The site on this ArsR family transcriptional regulator, from Candidatus Lokiarchaeota, poses a problem of mixed chemistry. Its helices, strands and loops set phenylalanines and valines among acidic and basic residues, so a binder has to cover nonpolar surface without stranding a charge away from water.

Target sequence: MAKLKKWNSIPVENEIISILVKNRGEMLTSDLLRQLSNKYQDFTRTDLDQALFKLEVRSFIFVVSIKKDVSKVEINPRGNFSHQIMAEIRKFTH

Starting nanobody (VHH): QVQLVESGGGLVQAEGSLRLSCLVSGDGFSRYSVGWYRQAPGKQREFVARIPSFDRKEYADSVRGRFTISKDNSKKTLYLQMGSLQPEDTAVYYCRLFSRDGYWGQGTQVTVSS

Computed backbone of the complex, before any changes:
Amino acid sequence: MAKLKKWNSIPVENEIISILVKNRGEMLTSDLLRQLSNKYQDFTRTDLDQALFKLEVRSFIFVVSIKKDVSKVEINPRGNFSHQIMAEIRKFTH
Amino acid sequence: QVQLVESGGGLVQAEGSLRLSCLVSGDGFSRYSVGWYRQAPGKQREFVARIPSFDRKEYADSVRGRFTISKDNSKKTLYLQMGSLQPEDTAVYYCRLFSRDGYWGQGTQVTVSS
């Protein structure tokens, strides 16, 4: 059986930011994983964690532990996003 | 309010070792990722190492295998054990709490002589 990774043809970091913006800047990591897994074949938790690491180090997002085994992703409104993305972020940060 | 105070910097010879500490006051140490950045003169601040809230420790490629990050939640203290130090590791080292408010420490100078 061939293992084509359809999500590899798309910048997943940008997809994560788009999903967060549509959800007013925050989501549980489990919900984010579910949405990405429903949309892309072969997308795993490991893939999500690697993408979140890249985004967090560059200050685009933060991952926050709420309680044991429950975390959320928060968009950083001070991140150096494109003008178009910043306009969307401003709709829910004030 | 959160404050981060780095310590343990200094002058060390090449191939030497140094241990940095960062004391975090206030809330958030256990809930957010914590890590180290550094800034050499004339360069942008760069990532060094991180203990994420959700995954395993991560290191910049330039320090992997030489530096070890760790923390003690009871003391609210983050550590960086630096080994096999080289002159290019010379920088001000900053502690960071990865939160929405973006907390940083004041930095501690590390100077590695050849």
């Amino acid at each position: 059986m061939a293992k084509l990774k359809k999500w590899n043809s798309i910048p997943v970091e940008n997809e994560i930011i788009s999903i967060l913006v549509k959800n007013r800047g925050e989501m549980l990591t489990s919900d984010l994983l579910r949405q990405l897994s429903n949309k892309y074949q072969d997308f795993t938790r490991t893939d999500l964690d690697q993408a979140l690491f890249k985004l967090e180090v560059r200050s685009f997002i933060f991952v926050v532990s709420i309680k044991k085994d429950v975390s959320k992703v928060e968009i950083n409104p001070r991140g150096n996003f494109s003008h178009q993305i910043m306009a969307e972020i401003r709709k829910f940060t004030h | 309010q959160v404050q981060l105070v780095e310590s343990g910097g200094g002058l060390v010879q090449a191939e030497g070792s140094l241990r940095l500490s960062c004391l975090v006051s206030g809330d958030g140490f256990s809930r957010y990722s914590v890590g180290w950045y550094r800034q050499a003169p004339g360069k942008q601040r760069e990532f060094v190492a991180r203990i994420p809230s959700f995954d395993r420790k991560e290191y910049a490629d330039s320090v992997r295998g030489r530096f070890t990050i760790s923390k003690d939640n009871s003391k609210k203290t983050l550590y960086l054990q630096m080994g096999s130090l080289q002159p290019e590791d010379t920088a001000v080292y900053y502690c960071r709490l990865f939160s929405r408010d973006g907390y940083w420490g004041q930095g501690t100078q590390v100077t590695v002589s050849s």

Numbering is sequential along each chain and follows no antibody scheme. All structures and effects described here are model predictions, untested by experiment. Each candidate is made from, and compared with, the best design so far, called the working design. Swaps are always in the binder.

## Candidate 1

The swaps are G to A at position 28 in CDR1, and K to I at 57 and E to I at 58 in CDR2. The starting design has no reliable placement, so the old residues have no assignable contacts. The set is predicted to be neutral and is not kept. Despite the added nonpolar surface, the placement stays uncertain.

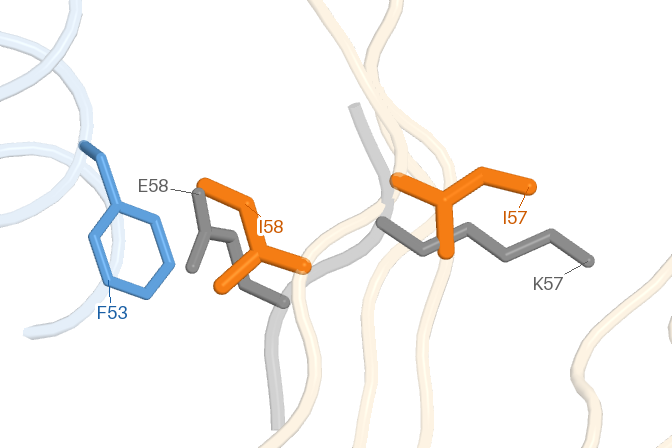
E to I at 58 and K to I at 57 near target F53, with old side chains in gray, new ones in orange and target residues in blue. Dashes in these pictures mark polar contacts in a single prediction; the discussion ignores those that don't recur across predictions.

## Candidate 2

This candidate takes S to R at position 53 and F to L at 54 in CDR2, plus S to A at 99 in CDR3, all without known partners. It is predicted to be deleterious. Neither design docks convincingly, so contacts cannot explain the difference.

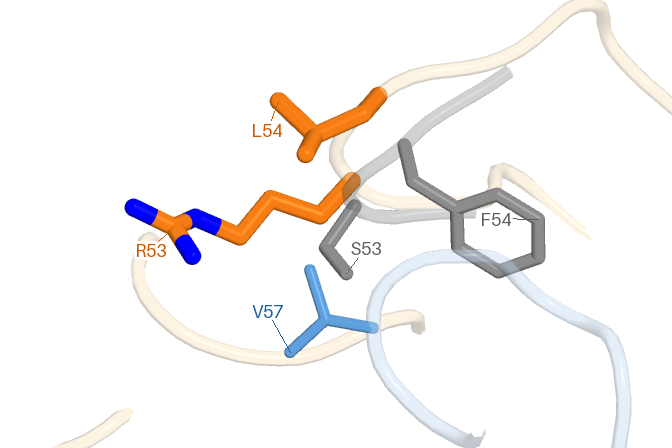
S to R at 53 and F to L at 54 with target V57, the old binder overlaid on the new pose.

## Candidate 3

Y to F at position 32 in CDR1 comes with R to Y at 96 and F to Y at 98 in CDR3, again with no established contacts. The predicted effect is deleterious, and the starting design stays. No dependable interface emerges to suggest a cause.

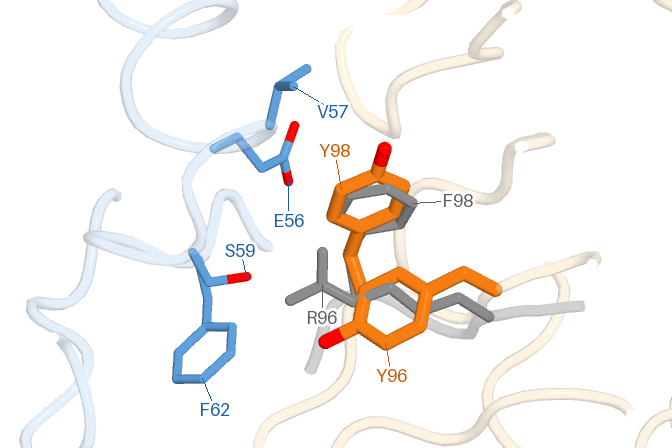
F to Y at 98 and R to Y at 96 with target E56, V57, S59 and F62.

## Candidate 4

CDR2 receives R to S at position 50, P to L at 52 and E to V at 58, none of which has a known partner. Together they are predicted to be beneficial, and this becomes the working design.

A defined pose appears, with binder L52 and V58 resting against target F53 and binder S50 just grazing it. Removing charged side chains and supplying aliphatic ones probably makes a better seat for this helix's exposed ring, though no swap can be credited alone.

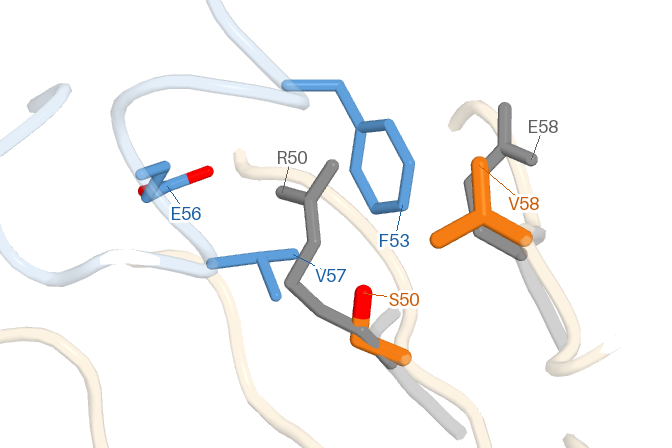
R to S at 50 and E to V at 58 with target F53, E56 and V57.

## Candidate 5

The swap is F to Y at position 54, where the binder's ring lies against target D49 and V63. It is predicted to be neutral and is left out. Tyrosine keeps those contacts and hydrogen-bonds to target D49, but the bond may only repay the cost of taking both groups out of water.

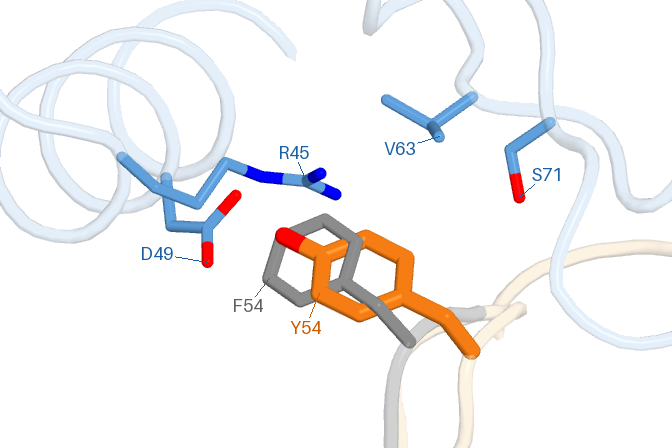
F to Y at 54 with target R45, D49, V63 and S71.

## Candidate 6

Y to F at position 32 removes the hydroxyl from a ring that leans on target V64. The prediction is neutral, so tyrosine stays. Phenylalanine meets the same valine, suggesting that the ring provides the contact and the hydroxyl is dispensable.

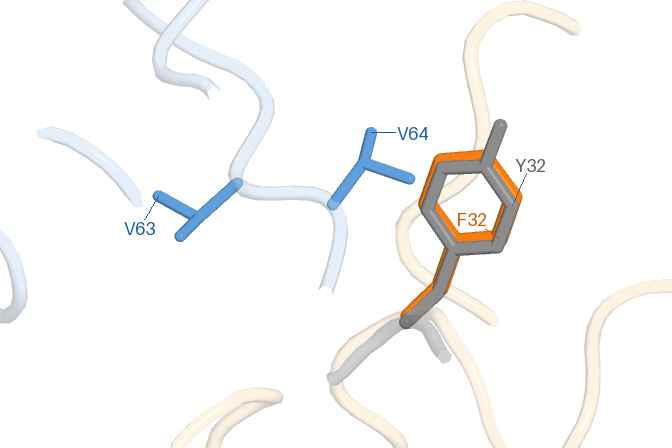
Y to F at 32 with target V63 and V64.

## Candidate 7

Here Y to F at position 32 joins L to R at 52 and S to V at 99. The old residues contact target V64, F53 and, faintly, F62, respectively. The combination is predicted to be deleterious, and the pose becomes uncertain. Since the swap at 32 is neutral alone, suspicion falls on the others. Arginine at 52 plausibly disrupts the nonpolar seat for target F53, but the valine may contribute.

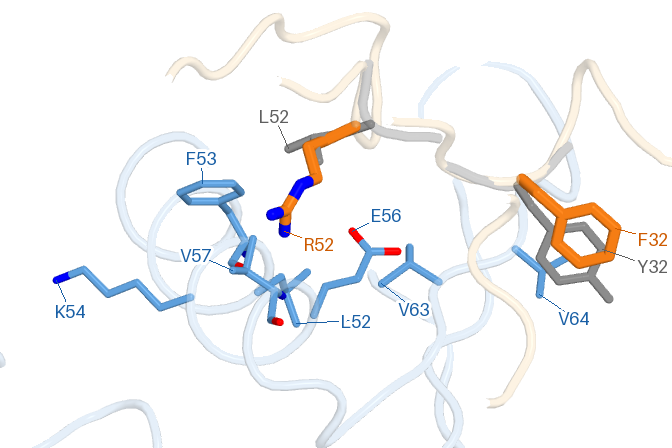
L to R at 52 and Y to F at 32, overlaid on the earlier pose, with target residues including F53, E56 and V64.

## Candidate 8

The swaps are S to L at position 53, F to H at 54 and R to H at 96. Binder S53 touches target V63 and hydrogen-bonds to its backbone, binder F54 contacts target D49 and V63, and binder R96 hydrogen-bonds to target S59. The set is predicted to be neutral and is not adopted.

Leucine spreads over target V63, V64 and S65, histidine at 54 hydrogen-bonds to target R45, and histidine at 96 finds no lasting partner. The new contacts may roughly offset those lost.

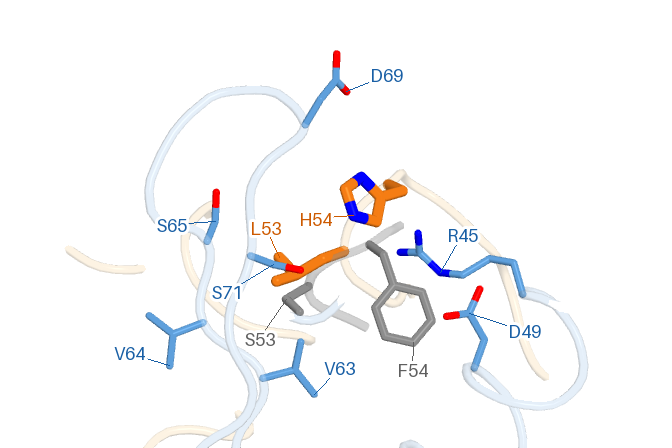
S to L at 53 and F to H at 54 with target residues including R45, V63, V64 and S65.

## Candidate 9

V to S at position 58 is paired with S to L at 99. The valine sits against target F53, while the serine only brushes target F62. A strongly deleterious effect is predicted, with no reliable pose remaining. Small, polar serine probably covers target F53 poorly, although the leucine's share cannot be separated out.

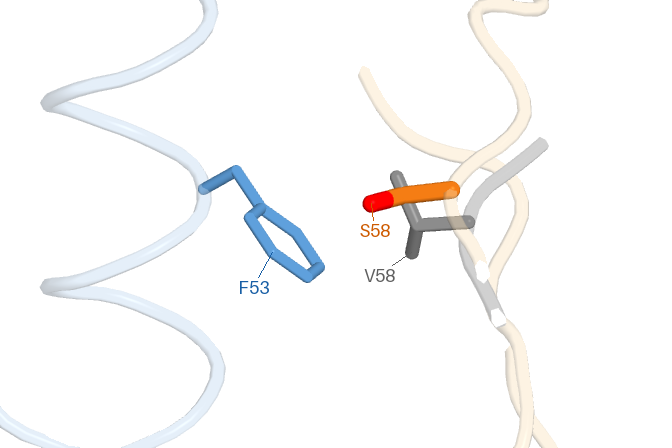
V to S at 58 with target F53.

## Candidate 10

CDR3 takes R to Y at position 96 and S to D at 99, replacing a hydrogen-bond partner of target S59 and a light contact with target F62. This is predicted to be strongly deleterious, and the binder loses its defined placement. Losing the bond to S59 is unlikely to be the whole reason, since candidate 8 does without it. Tyrosine's bulk or aspartate's charge may fit badly.

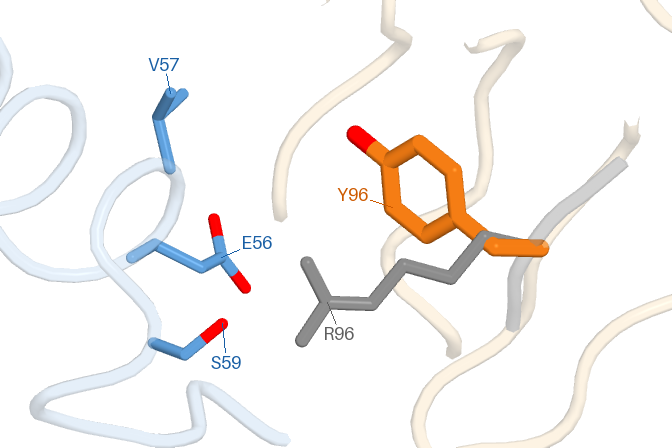
R to Y at 96, overlaid on the earlier pose, with target E56, V57 and S59.

## Candidate 11

R to N at position 100 replaces an arginine that lies along target F62 and forms a salt bridge with target E74. The swap is predicted to be deleterious, leaving the pose unresolved. Short, uncharged asparagine probably cannot both cover the ring and reach the carboxylate.

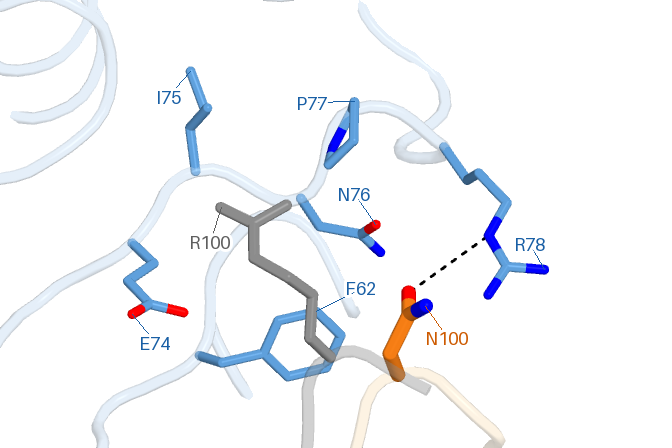
R to N at 100 with target F62, E74 and the stretch from I75 to R78.

## Candidate 12

The single swap is Y to E at position 32, the binder's contact with target V64. It is predicted to be strongly deleterious, and no trustworthy pose survives. As phenylalanine is tolerated here, the likely trouble is losing the ring and setting a carboxylate against a nonpolar side chain.

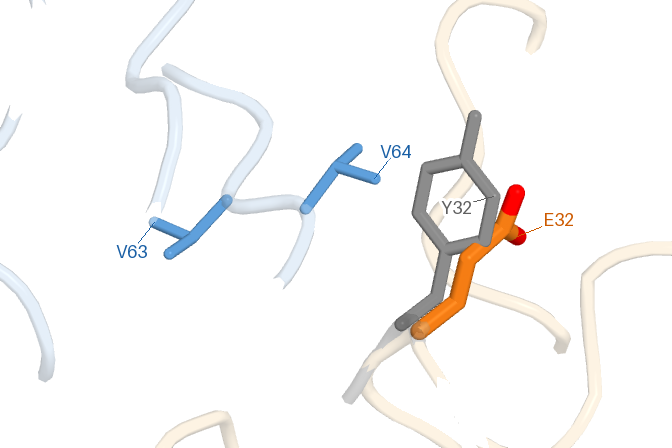
Y to E at 32 with target V63 and V64.

## Candidate 13

This candidate combines S to T at position 33, S to D at 53 and F to A at 54. The serines hydrogen-bond to target E56 and the target V63 backbone, respectively, and the phenylalanine contacts target D49 and V63. The predicted result is deleterious, with the placement in doubt. Aspartate may be unwelcome beside target V63, and alanine gives up a ring's worth of surface, but the causes cannot be disentangled.

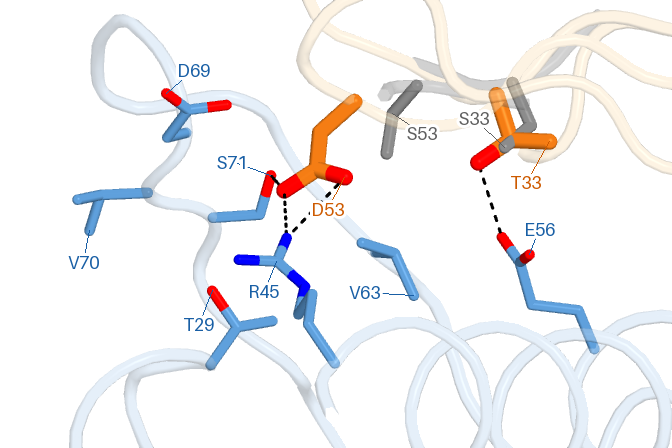
S to D at 53 and S to T at 33 with target residues including E56, V63 and S71.

## Candidate 14

The swaps are S to V at position 53, R to L at 56 and R to H at 100. Binder S53 bonds to the target V63 backbone, binder R56 forms a salt bridge with target D49, and binder R100 engages target F62 and E74. Overall they are predicted to be neutral, and the working design is unchanged.

Valine contacts target V63 and S65, leucine has no steady partner, and binder F54 shifts from target D49 and V63 to D69 and S71. Histidine still covers target F62 and hydrogen-bonds to E74, which may explain why it is tolerated in this set while asparagine alone is not.

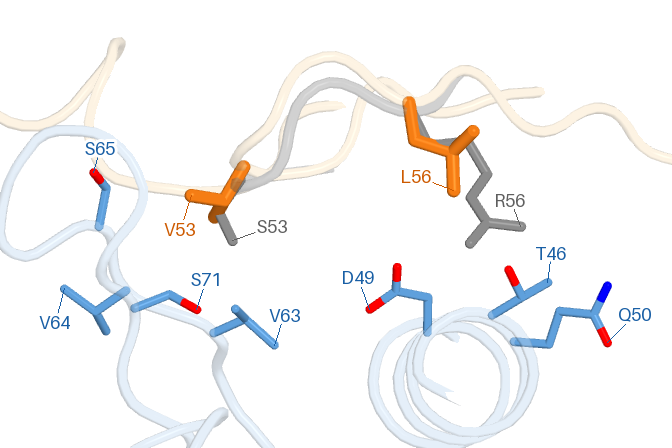
S to V at 53 and R to L at 56 with target residues including D49, V63 and S65.

## Candidate 15

F to Q at position 98 accompanies S to D at 99. The ring rests on target E56, and the serine skims target F62. The pair is predicted to be strongly deleterious, and docking becomes unreliable. Losing the aromatic surface may matter, as may adding an acid near a target surface that carries E56 and E74. Both candidates with aspartate at 99 fare badly, but neither isolates it.

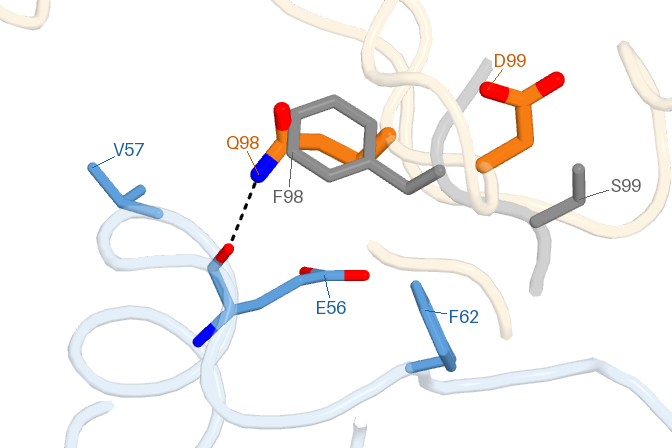
F to Q at 98 and S to D at 99 with target E56, V57 and F62.

## Candidate 16

S to R at position 99 changes a residue in marginal contact with target F62. This swap is predicted to be neutral, and serine is retained. Arginine makes equally little contact, so its flexible chain probably stays largely in solvent.

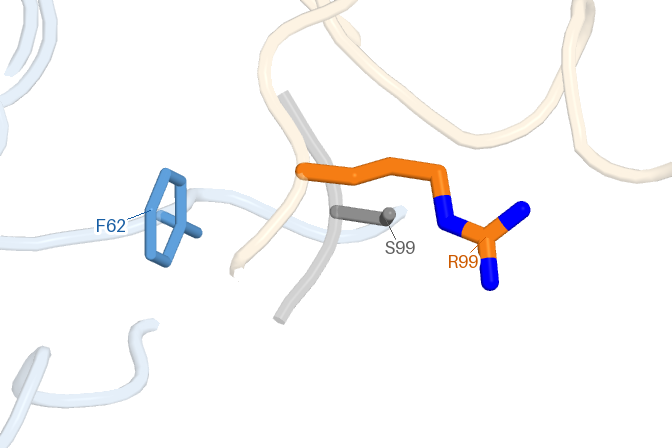
S to R at 99 with target F62.

## Candidate 17

V to M at position 58 alters one of the residues against target F53. It is predicted to be beneficial and enters the working design. Methionine keeps that contact and also reaches target D49. Its longer, flexible, nonpolar chain probably follows the helix surface better than valine can.

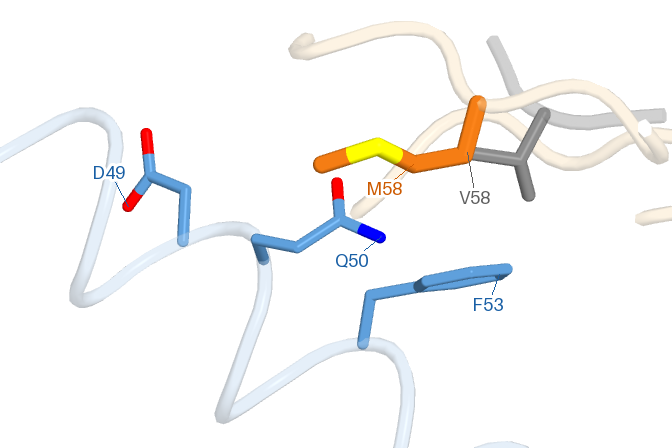
V to M at 58 with target D49, Q50 and F53.

## Candidate 18

The swaps are S to T at position 53 and F to Y at 98. In the working design, the serine bonds to the target V63 backbone and touches V64, while the ring lies on target E56 and V57. The pair is predicted to be beneficial, and both are carried forward.

Threonine contacts target V63 and hydrogen-bonds to S71, while tyrosine lies on target F53 and E56. Binder S50 now settles against target F53, binder L52 reaches D49, and binder F54 trades D49 and V63 for R45. Binder F47 loses target V57. Threonine's combination of methyl and hydroxyl may suit these strands, and tyrosine may help enclose target F53, but neither is tried alone.

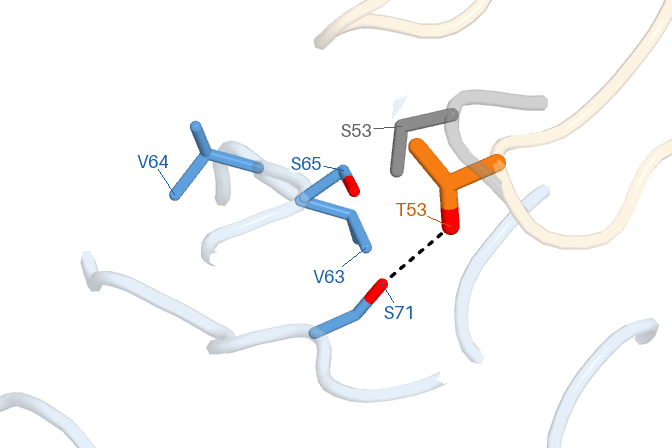
S to T at 53 with target V63, V64, S65 and S71.

## The resulting design

Candidate 18 is the best overall, carrying S50, L52, T53, M58 and Y98. It is predicted to be far better than the start, though its modelled interface is only moderately certain.

Final sequence: QVQLVESGGGLVQAEGSLRLSCLVSGDGFSRYSVGWYRQAPGKQREFVASILTFDRKMYADSVRGRFTISKDNSKKTLYLQMGSLQPEDTAVYYCRLYSRDGYWGQGTQVTVSS

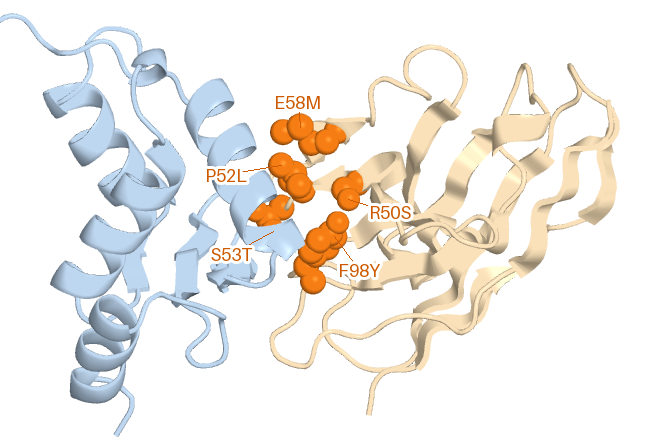
The whole final complex, with the target pale blue, the binder pale orange and side chains that differ from the start as orange spheres.

## What this target wants

The predictions favor a largely nonpolar pocket around target F53, formed by binder F47 in the framework with S50, L52, M58 and Y98. That means a small residue at 50, an aliphatic one at 52 and an aromatic one at 98. The clearest single gain is methionine over valine at 58.

Along the target's strands, they favor an aromatic at binder position 32 against target V64, and threonine at 53, as tried alongside Y98. Binder R31 adds a backbone-to-backbone hydrogen bond with target S65. Binder position 54 accepts several rings and changes partners readily, ending against target R45, D69 and S71.

Polar contacts surround this core. Binder S33 bonds to target E56, binder R56 to target T46 and D49, and binder R96 to target S59 and the backbone of E56 and V57. The arginines at 56 and 96 can each be replaced within neutral sets. Binder position 100 appears to need a side chain that both covers target F62 and bonds to E74, as arginine and histidine do.

The predictions argue most directly against glutamate at binder position 32 and asparagine at 100. From combined swaps, and so less firmly, they also disfavor arginine at 52, aspartate at 53 or 99, alanine at 54, serine at 58, tyrosine at 96 and glutamine at 98.